A methionine on one of the target's helices marks the site examined here, lying between the side chains that a nanobody presents from CDR1 and CDR2. The target is a DRTGG domain-containing protein from Bacillota.

Target sequence: MKIKEIKEILNAEILTGEEYLDREVKYAFSSDLMSDILACVNSETILLTGLNNPQIMKAAEMVDLSAIVFVRGKRPASTIIEIAKKKNFVIMFTEETMYTASGKLYKENLEGLTIKKEVGNQ

Starting nanobody (VHH): EVQLLESGGGEVQPGGSLRLSCAASGFIFSSEIMHWYRQAPGKQREWVSTIGIKGSTLYAESVKGRFTISRDNAKNTLYLQMSSLRAEDTAVYYCARLDKEYGGILVWGQGTLVTVKP

A model of the two together, with the target as the first chain:
Amino acid sequence: MKIKEIKEILNAEILTGEEYLDREVKYAFSSDLMSDILACVNSETILLTGLNNPQIMKAAEMVDLSAIVFVRGKRPASTIIEIAKKKNFVIMFTEETMYTASGKLYKENLEGLTIKKEVGNQ
Amino acid sequence: EVQLLESGGGEVQPGGSLRLSCAASGFIFSSEIMHWYRQAPGKQREWVSTIGIKGSTLYAESVKGRFTISRDNAKNTLYLQMSSLRAEDTAVYYCARLDKEYGGILVWGQGTLVTVKP
């Protein structure tokens, strides 16, 4: 699914990264927890979040995320947008709640990402 | 096979310090994002800190300013320097890696117990 399709489905505003709307993602992931975000693993995932943590851009870079949708009408701080612009991230904003936004994307056949917990001993 | 072995836990007084270590083997340590998690009795495992392959760091709000994550890629070792310890820091501490070959499966060590006495 292309990011421009996600923009239309969510009636989202592009805050930065308009030149990258032809990028494709295979998965969506929705979380307000930094630990869940850090468990996302690649550039094939779009993150839906209401998380207003200034560390969000460092986390996104660490896990190679390139697209984030801020949900529930929570516009991110201008400093987040400026960092995202320098790093070629797509940042979007929607008035939709996390459940409704996730449901709209799932209805259009965008797969969810499942995080498996493993407890290893050696 | 991937192995993570935590050590350095023990008993400490409030306000004290400990340094945890995690010896890693079975993967290219320098290419991996590394994490610390902890689990207090009766609670879910919670994220503590993360260090990226280029050395950038992230911290849970509950430990920010008190804990320092670091790595030594030559020794395949992850560290957590804990200071200003509080009773709420009592937990089993786990090091974890994200297995990016298999779509984000977290692999865990056995854990090391940290007890902050009242």
């Amino acid at each position: 699914m292309k990011i421009k399709e996600i923009k239309e489905i969510l009636n989202a505003e592009i805050l930065t990264g308009e030149e990258y709307l032809d990028r494709e993602v295979k998965y969506a992931f929705s979380s307000d927890l930094m630990s869940d975000i850090l468990a996302c693993v690649n550039s094939e995932t779009i993150l839906l979040t209401g998380l207003n943590n200034p560390q969000i851009m460092k986390a996104a870079e660490m896990v190679d995320l390139s697209a984030i949708v801020f949900v529930r009408g929570k516009r991110p701080a201008s400093t987040i947008i400026e960092i995202a612009k320098k790093k070629n991230f797509v940042i979007m904003f929607t008035e939709e709640t996390m459940y409704t936004a996730s449901g709209k994307l799932y209805k259009e056949n965008l797969e969810g990402l499942t995080i498996k917990k493993e407890v290893g001993n050696q | 096979e991937v192995q993570l072995l935590e050590s350095g836990g023990g008993e400490v007084q409030p306000g004290g310090s400990l340094r945890l270590s995690c010896a890693a083997s079975g993967f290219i340590f320098s290419s991996e994002i590394m994490h610390w998690y902890r689990q207090a009795p009766g609670k879910q495992r919670e994220w503590v800190s993360t260090i990226g392959i280029k050395g950038s760091t992230l911290y849970a709000e509950s430990v920010k300013g008190r804990f320092t994550i670091s790595r030594d890629n030559a020794k395949n070792t992850l560290y957590l320097q804990m200071s200003s310890l509080r009773a709420e820091d009592t937990a089993v501490y786990y090091c974890a890696r994200l297995d990016k070959e298999y779509g984000g499966i977290l692999v865990w060590g056995q854990g090391t117990l940290v007890t902050v006495k009242p």

All structures and effects come from comparing computer-predicted complexes, and none is measured. Numbering is sequential along each chain and follows no antibody scheme.

At the start, binder Ile33, Trp47, Thr50 and Leu58 cover a hydrophobic patch around target Leu38 and Met62, while binder Ile105 and Trp108 meet the target's C-terminal tail. Each mutant is compared with the parent sequence, the best design up to that point.

The first mutant changes leucine 106 to phenylalanine in CDR3, where the leucine grazes target Lys116 and Glu118. The model suggests that affinity stays about where it was, and the parent sequence is kept. The ring rests against target Ala39, a contact that apparently brings no net benefit.

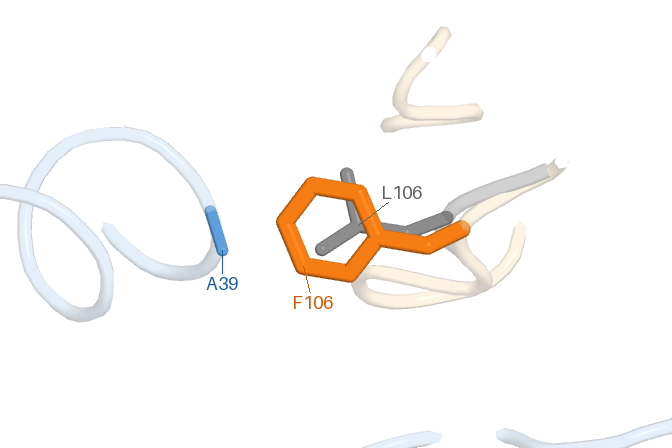
Leucine 106 to phenylalanine near target Ala39, with the old binder laid onto the new pose, the old side chain gray, the new one orange and target residues blue. In every panel, a dashed line is a polar contact in that particular model; the discussion ignores those that don't recur across predictions.

Histidine 35 to arginine replaces a CDR1 residue in light contact with target Leu38. If this change is made, binding is likely to be far poorer. No reliable complex is predicted, possibly because a long, charged side chain fits badly beside the hydrophobic patch.

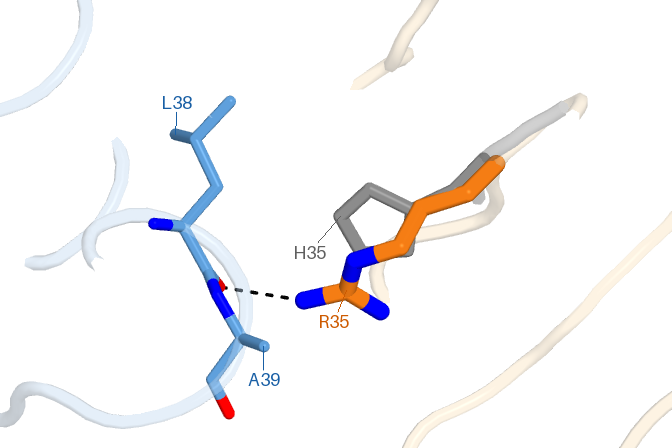
Histidine 35 to arginine, with target Leu38 and Ala39.

Isoleucine 33 to valine shortens a CDR1 side chain that lies against target Met62 and Val63. Predicted binding deteriorates relative to the parent sequence. The mutant's pose is uncertain, but the missing methyl group may be needed for a close fit.

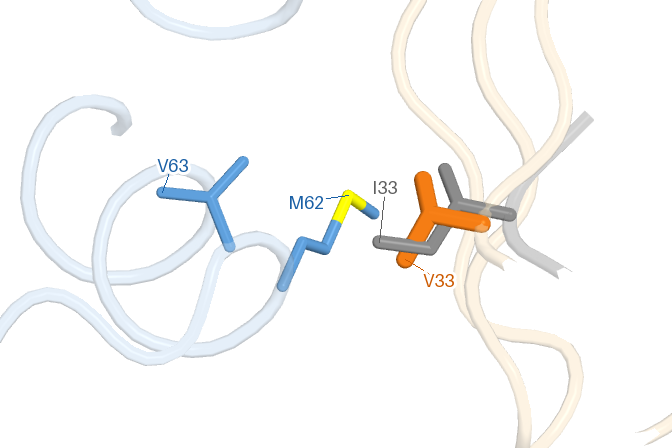
Isoleucine 33 to valine, with target Met62 and Val63.

The next mutant pairs leucine 58 to lysine in CDR2 with leucine 98 to valine in CDR3. The first leucine sits among target Leu38, Gln55, Lys58, Ala59 and Met62, and the second touches target Ala39. A large impairment is probable, and no dependable pose emerges. Burying a positive charge next to a target lysine is a plausible cost, although the two changes are not separated.

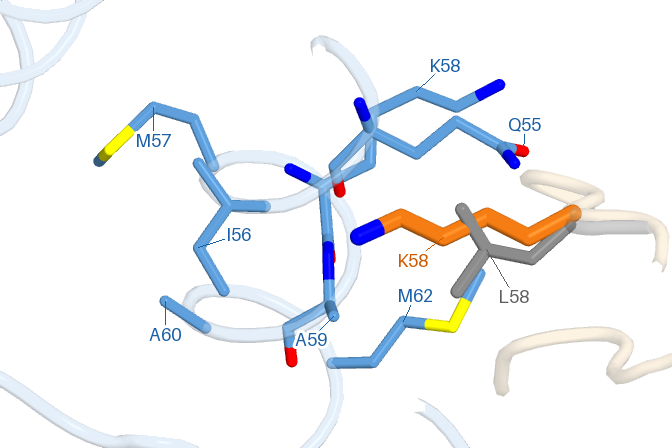
Leucine 58 to lysine, laid onto the earlier design's pose, with target residues including Gln55, Lys58, Ala59 and Met62.

Methionine 34 to leucine in CDR1 is combined with leucine 98 to arginine, tyrosine 102 to isoleucine and leucine 106 to asparagine in CDR3. Binder Met34 and Tyr102 have no steady contact, Leu98 touches target Ala39, and Leu106 grazes the tail. This variant is predicted to gain affinity and becomes the parent sequence.

Binder Arg98 hydrogen-bonds to the backbone of target Leu38, Ala39 and Val41, and Ile102 meets target Lys116, while binder Leu34 and Asn106 make little or no contact. Binder His35 settles against target Leu38, and binder Gly104 and Ile105 engage target Ala39, though contacts with target Gln55 and Glu118 are lost. A repositioned CDR3 may explain the gain, but no single change can be credited.

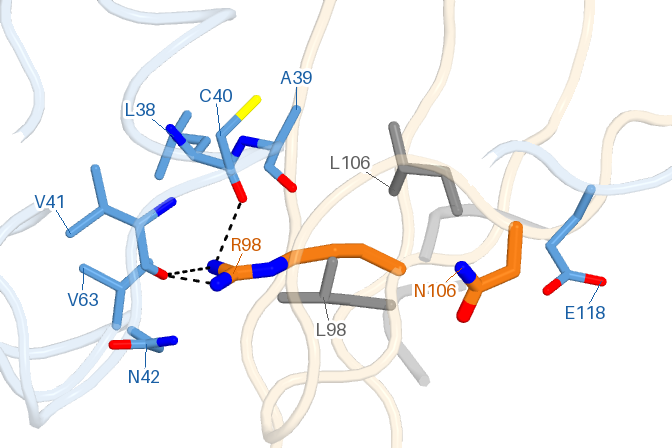
Leucine 98 to arginine and leucine 106 to asparagine, with target Leu38 to Asn42, Val63 and Glu118.

Another mutant carries glycine 52 to methionine, serine 56 to isoleucine and tyrosine 59 to glutamine in CDR2, plus lysine 100 to threonine in CDR3. The glycine skims target Met62, the serine touches target Lys58, and the others make no steady contact. The model suggests much lower affinity and cannot place the binder reliably. Added bulk in CDR2 may crowd the target helix.

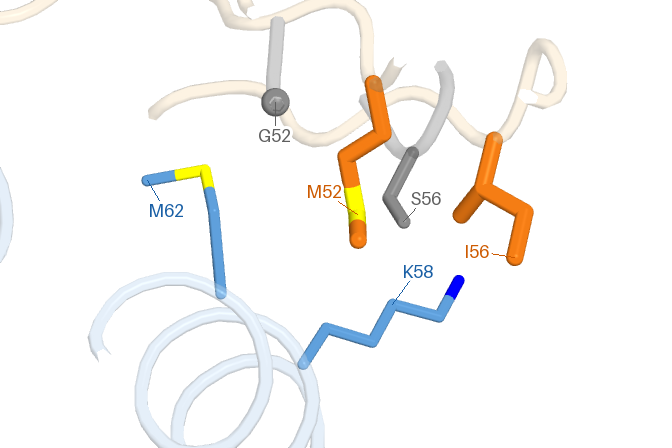
Serine 56 to isoleucine and glycine 52 to methionine, with target Lys58 and Met62.

Glycine 52 to phenylalanine and serine 56 to phenylalanine alter the same helix-facing positions. They come with leucine 58 to isoleucine, on the hydrophobic patch, and asparagine 106 to aspartate, beside the tail. With these changes, binding is likely to be far poorer. No pose is trustworthy, so crowding in CDR2 and repulsion from target Glu118 remain only possibilities.

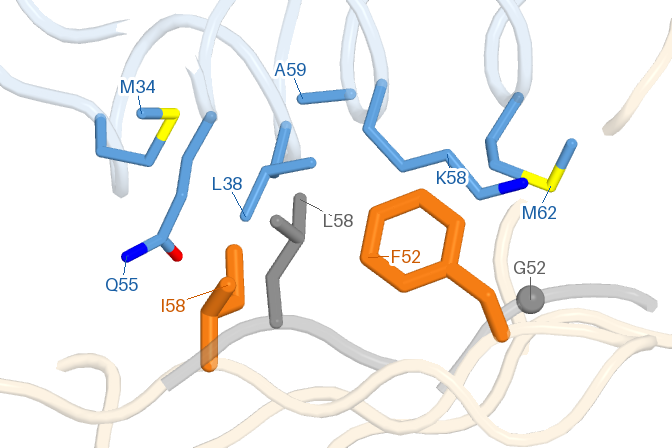
Leucine 58 to isoleucine and glycine 52 to phenylalanine, with target residues including Leu38, Lys58 and Met62.

Isoleucine 33 to tyrosine puts a ring where the isoleucine meets target Met62 and Val63. Computed binding declines against the parent sequence. The tyrosine keeps both partners and binder Arg98 adds a contact with target Cys40, so the contacts do not explain the loss. A flat ring may fit less well than a compact aliphatic group.

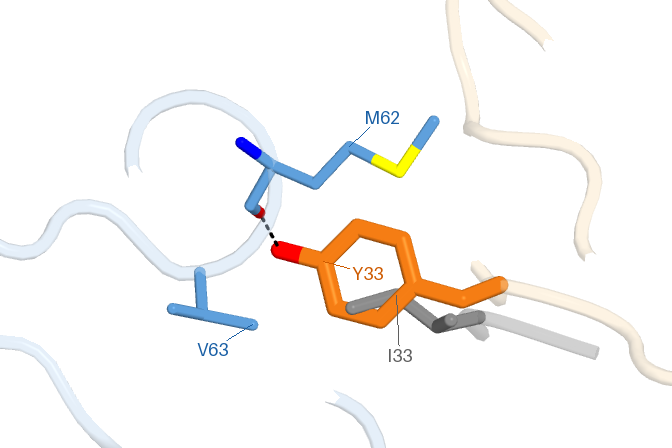
Isoleucine 33 to tyrosine, with target Met62 and Val63.

Serine 56 to leucine is next combined with three CDR3 changes: arginine 98 to methionine, lysine 100 to serine and glycine 104 to isoleucine. The serine being replaced touches target Lys58, the arginine and glycine bond to the backbone at or beside target Ala39, and the lysine has no steady partner. Severe impairment is the predicted result, with no well-defined complex. A branched residue in place of glycine could distort the loop, but its effect is not isolated.

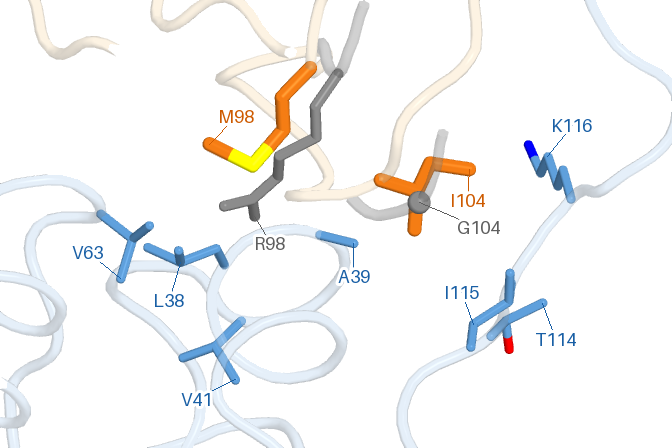
Arginine 98 to methionine and glycine 104 to isoleucine, with target residues including Leu38, Ala39, Val41 and Lys116.

Asparagine 106 to lysine lengthens a residue that brushes target Lys116, Glu118 and Val119. The variant roughly keeps its predicted affinity and is not carried forward. The lysine lies along target Lys116 and bonds to the backbone of that residue and target Lys117. The cost of ordering a flexible, positive side chain near other lysines may offset these contacts.

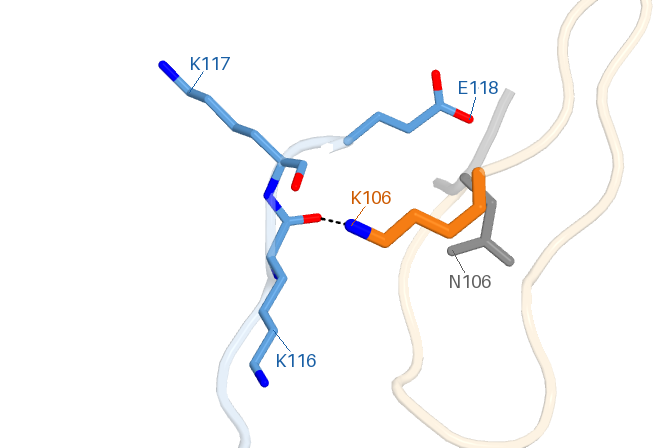
Asparagine 106 to lysine, with target Lys116, Lys117 and Glu118.

Arginine 98 to leucine restores the starting residue, removing the side chain that bonds to the backbone of target Leu38, Ala39 and Val41. The model suggests higher affinity, and this mutant becomes the parent sequence. The leucine still touches target Ala39, while binder Gly104 and Ile105 leave it. Binder Asp99 now bonds to target Lys116, binder Lys100 to the backbone of target Leu38, and binder Thr50 touches target Met62. The smaller residue seems to let CDR3 settle better, which suggests that the earlier gain came from the changes accompanying the arginine.

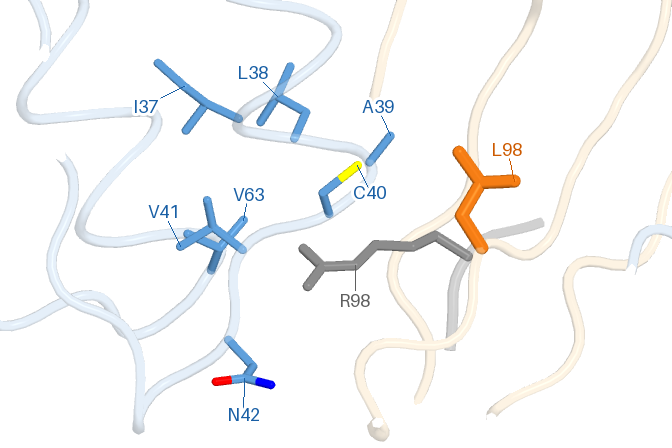
Arginine 98 to leucine, with target Ile37 to Asn42 and Val63.

Isoleucine 33 to tryptophan places the largest side chain opposite target Met62 and Val63. If it is introduced, binding is likely to be much poorer. The indole also reaches target Leu38, but the binder shifts, and its His35, Asp99 and Lys100 lose contacts. Together with the valine and tyrosine results, this points to a space sized for isoleucine.

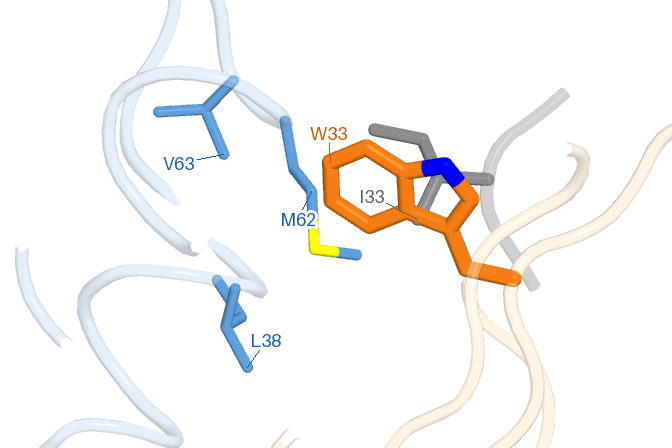
Isoleucine 33 to tryptophan, with target Leu38, Met62 and Val63.

Lysine 100 to arginine is paired with isoleucine 102 to tyrosine in CDR3. In the parent sequence, the lysine hydrogen-bonds with target Leu38, Ala39 and Asn42, and the isoleucine touches target Tyr27. Improvement is predicted, and both changes are carried forward. The arginine lies against target Ala39, Cys40, Val41 and Val63 and bonds to the backbone of both valines. The tyrosine contacts target Tyr27 and Thr114. A guanidinium group can bridge several backbone carbonyls, which may suit this region, though either change could supply the gain.

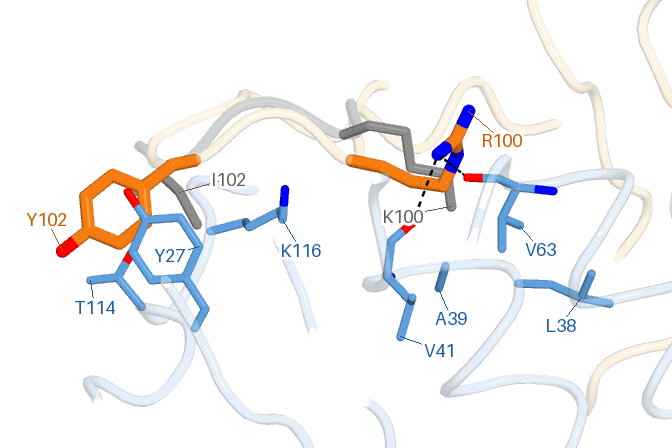
Lysine 100 to arginine and isoleucine 102 to tyrosine, with target residues including Tyr27, Val41, Val63 and Thr114.

Isoleucine 51 to phenylalanine and tyrosine 59 to histidine in CDR2 accompany tyrosine 102 to arginine and valine 107 to threonine in CDR3. Binder Tyr102 rests on target Tyr27 and Thr114, while the other three only graze target Met62, Gln55 and Val119, respectively. The variant is expected to lose much of its affinity and has no reliable pose. Loss of the aromatic contact or disturbance of the nanobody's own packing could be responsible.

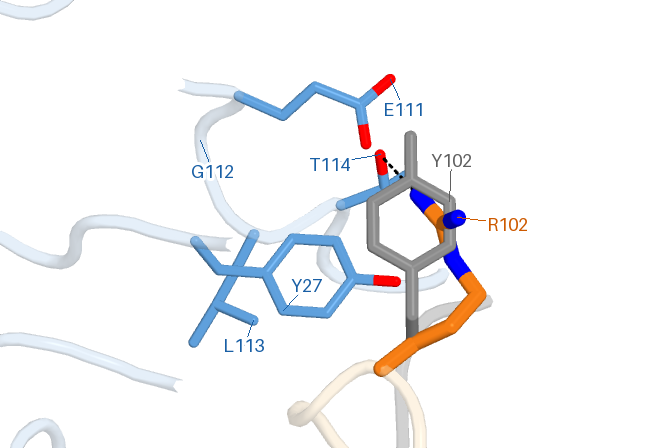
Tyrosine 102 to arginine, with target Tyr27 and Glu111 to Thr114.

Glycine 103 to proline alters a CDR3 residue in marginal contact with target Thr114. The model suggests that affinity rises, and the change joins the parent sequence. The proline itself has no steady target contact. Its neighbour Tyr102 leaves target Tyr27, meets target Cys40 and Leu113, and bonds to the cysteine's backbone, while binder Glu101 loses a bond to target Lys116. Proline probably acts indirectly, restricting the loop to a shape that seats the tyrosine.

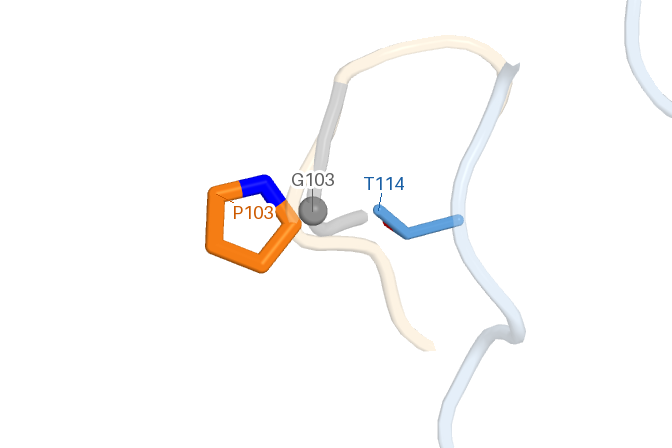
Glycine 103 to proline, with target Thr114.

A further mutant combines serine 56 to leucine, arginine 100 to valine, tyrosine 102 to asparagine and asparagine 106 to glutamine. The serine skims target Lys58 and Met62, the arginine and tyrosine both engage target Cys40 and its surroundings, and binder Asn106 now bonds along target Lys116 to Val119. With these changes, binding is likely to be far poorer. The pose shifts, and although the leucine touches target Lys58 and Glu61, the new CDR3 residues make little or no contact. The loss of that network is the likely cause.

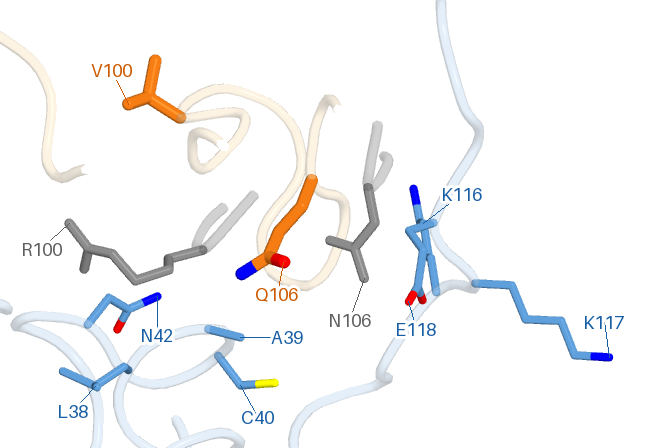
Asparagine 106 to glutamine and arginine 100 to valine, with target residues including Ala39, Cys40, Asn42 and Lys116 to Glu118.

Histidine 35 to leucine is made together with aspartate 99 to glutamine, glycine 104 to tryptophan and asparagine 106 to glycine. The histidine touches target Leu38, and the three CDR3 residues hydrogen-bond to the tail. Modelled binding deteriorates sharply relative to the parent sequence. The tryptophan engages target Ala39 and Cys40, but the binder moves and the other new residues hardly reach the target. The added contact apparently cannot replace the pairing with the tail.

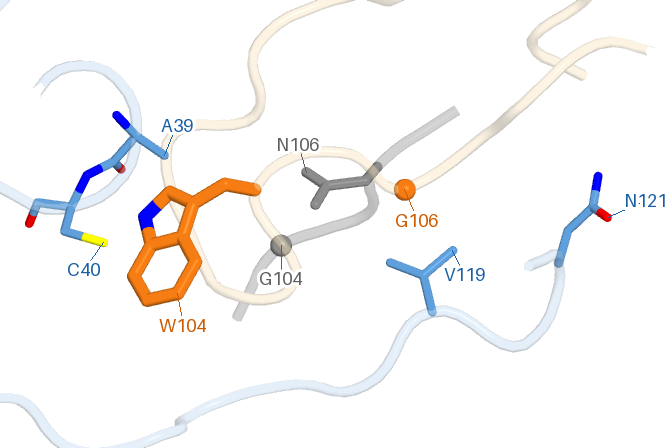
Asparagine 106 to glycine and glycine 104 to tryptophan, with the old binder laid onto the new pose beside target Ala39, Cys40, Val119 and Asn121.

The best design overall is the mutant that introduces Pro103, and it is predicted to bind far better than the start, with a confidently modelled interface. Its net changes are methionine 34 to leucine, lysine 100 to arginine, glycine 103 to proline and leucine 106 to asparagine.

Final sequence: EVQLLESGGGEVQPGGSLRLSCAASGFIFSSEILHWYRQAPGKQREWVSTIGIKGSTLYAESVKGRFTISRDNAKNTLYLQMSSLRAEDTAVYYCARLDREYPGINVWGQGTLVTVKP

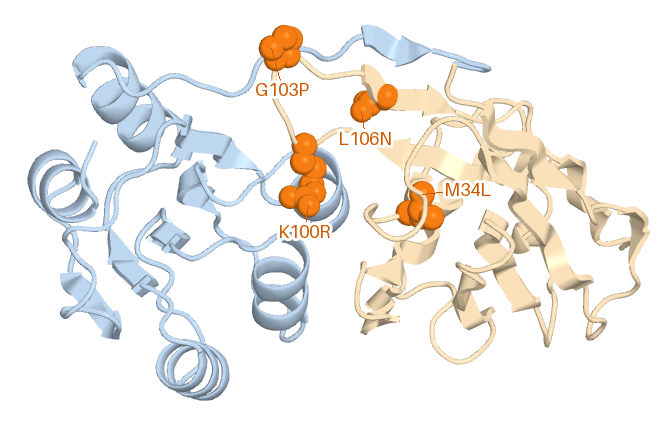
The whole final complex, with the target pale blue, the binder pale orange and side chains that differ from the start as orange spheres.

For this target, the predictions favor a closely fitted hydrophobic surface over its Leu38 and Met62, supplied by binder Ile33, Trp47, Thr50 and Leu58, with His35 alongside. The evidence is clearest at binder position 33, where isoleucine outranks both smaller and aromatic replacements.

They also favor a CDR3 that spans the region around target Cys40 and the tail. In the binder, leucine is preferred to arginine at 98, Arg100 and Tyr102 combine packing with hydrogen bonds to the target backbone, and Pro103 appears to shape the loop. Binder Gly104, Asn106 and Trp108 pair through their backbones with target Lys117 and Val119, and position 106 tolerates some side-chain variety in earlier parent sequences.

The predictions argue against arginine at binder position 35 and against resizing position 33. Less certainly, because the changes come in groups, they disfavor charge at 58, bulk at 52, 56 or 104, and loss of Arg100 and Tyr102. New contacts count for little in these models when they displace the rest of the interface.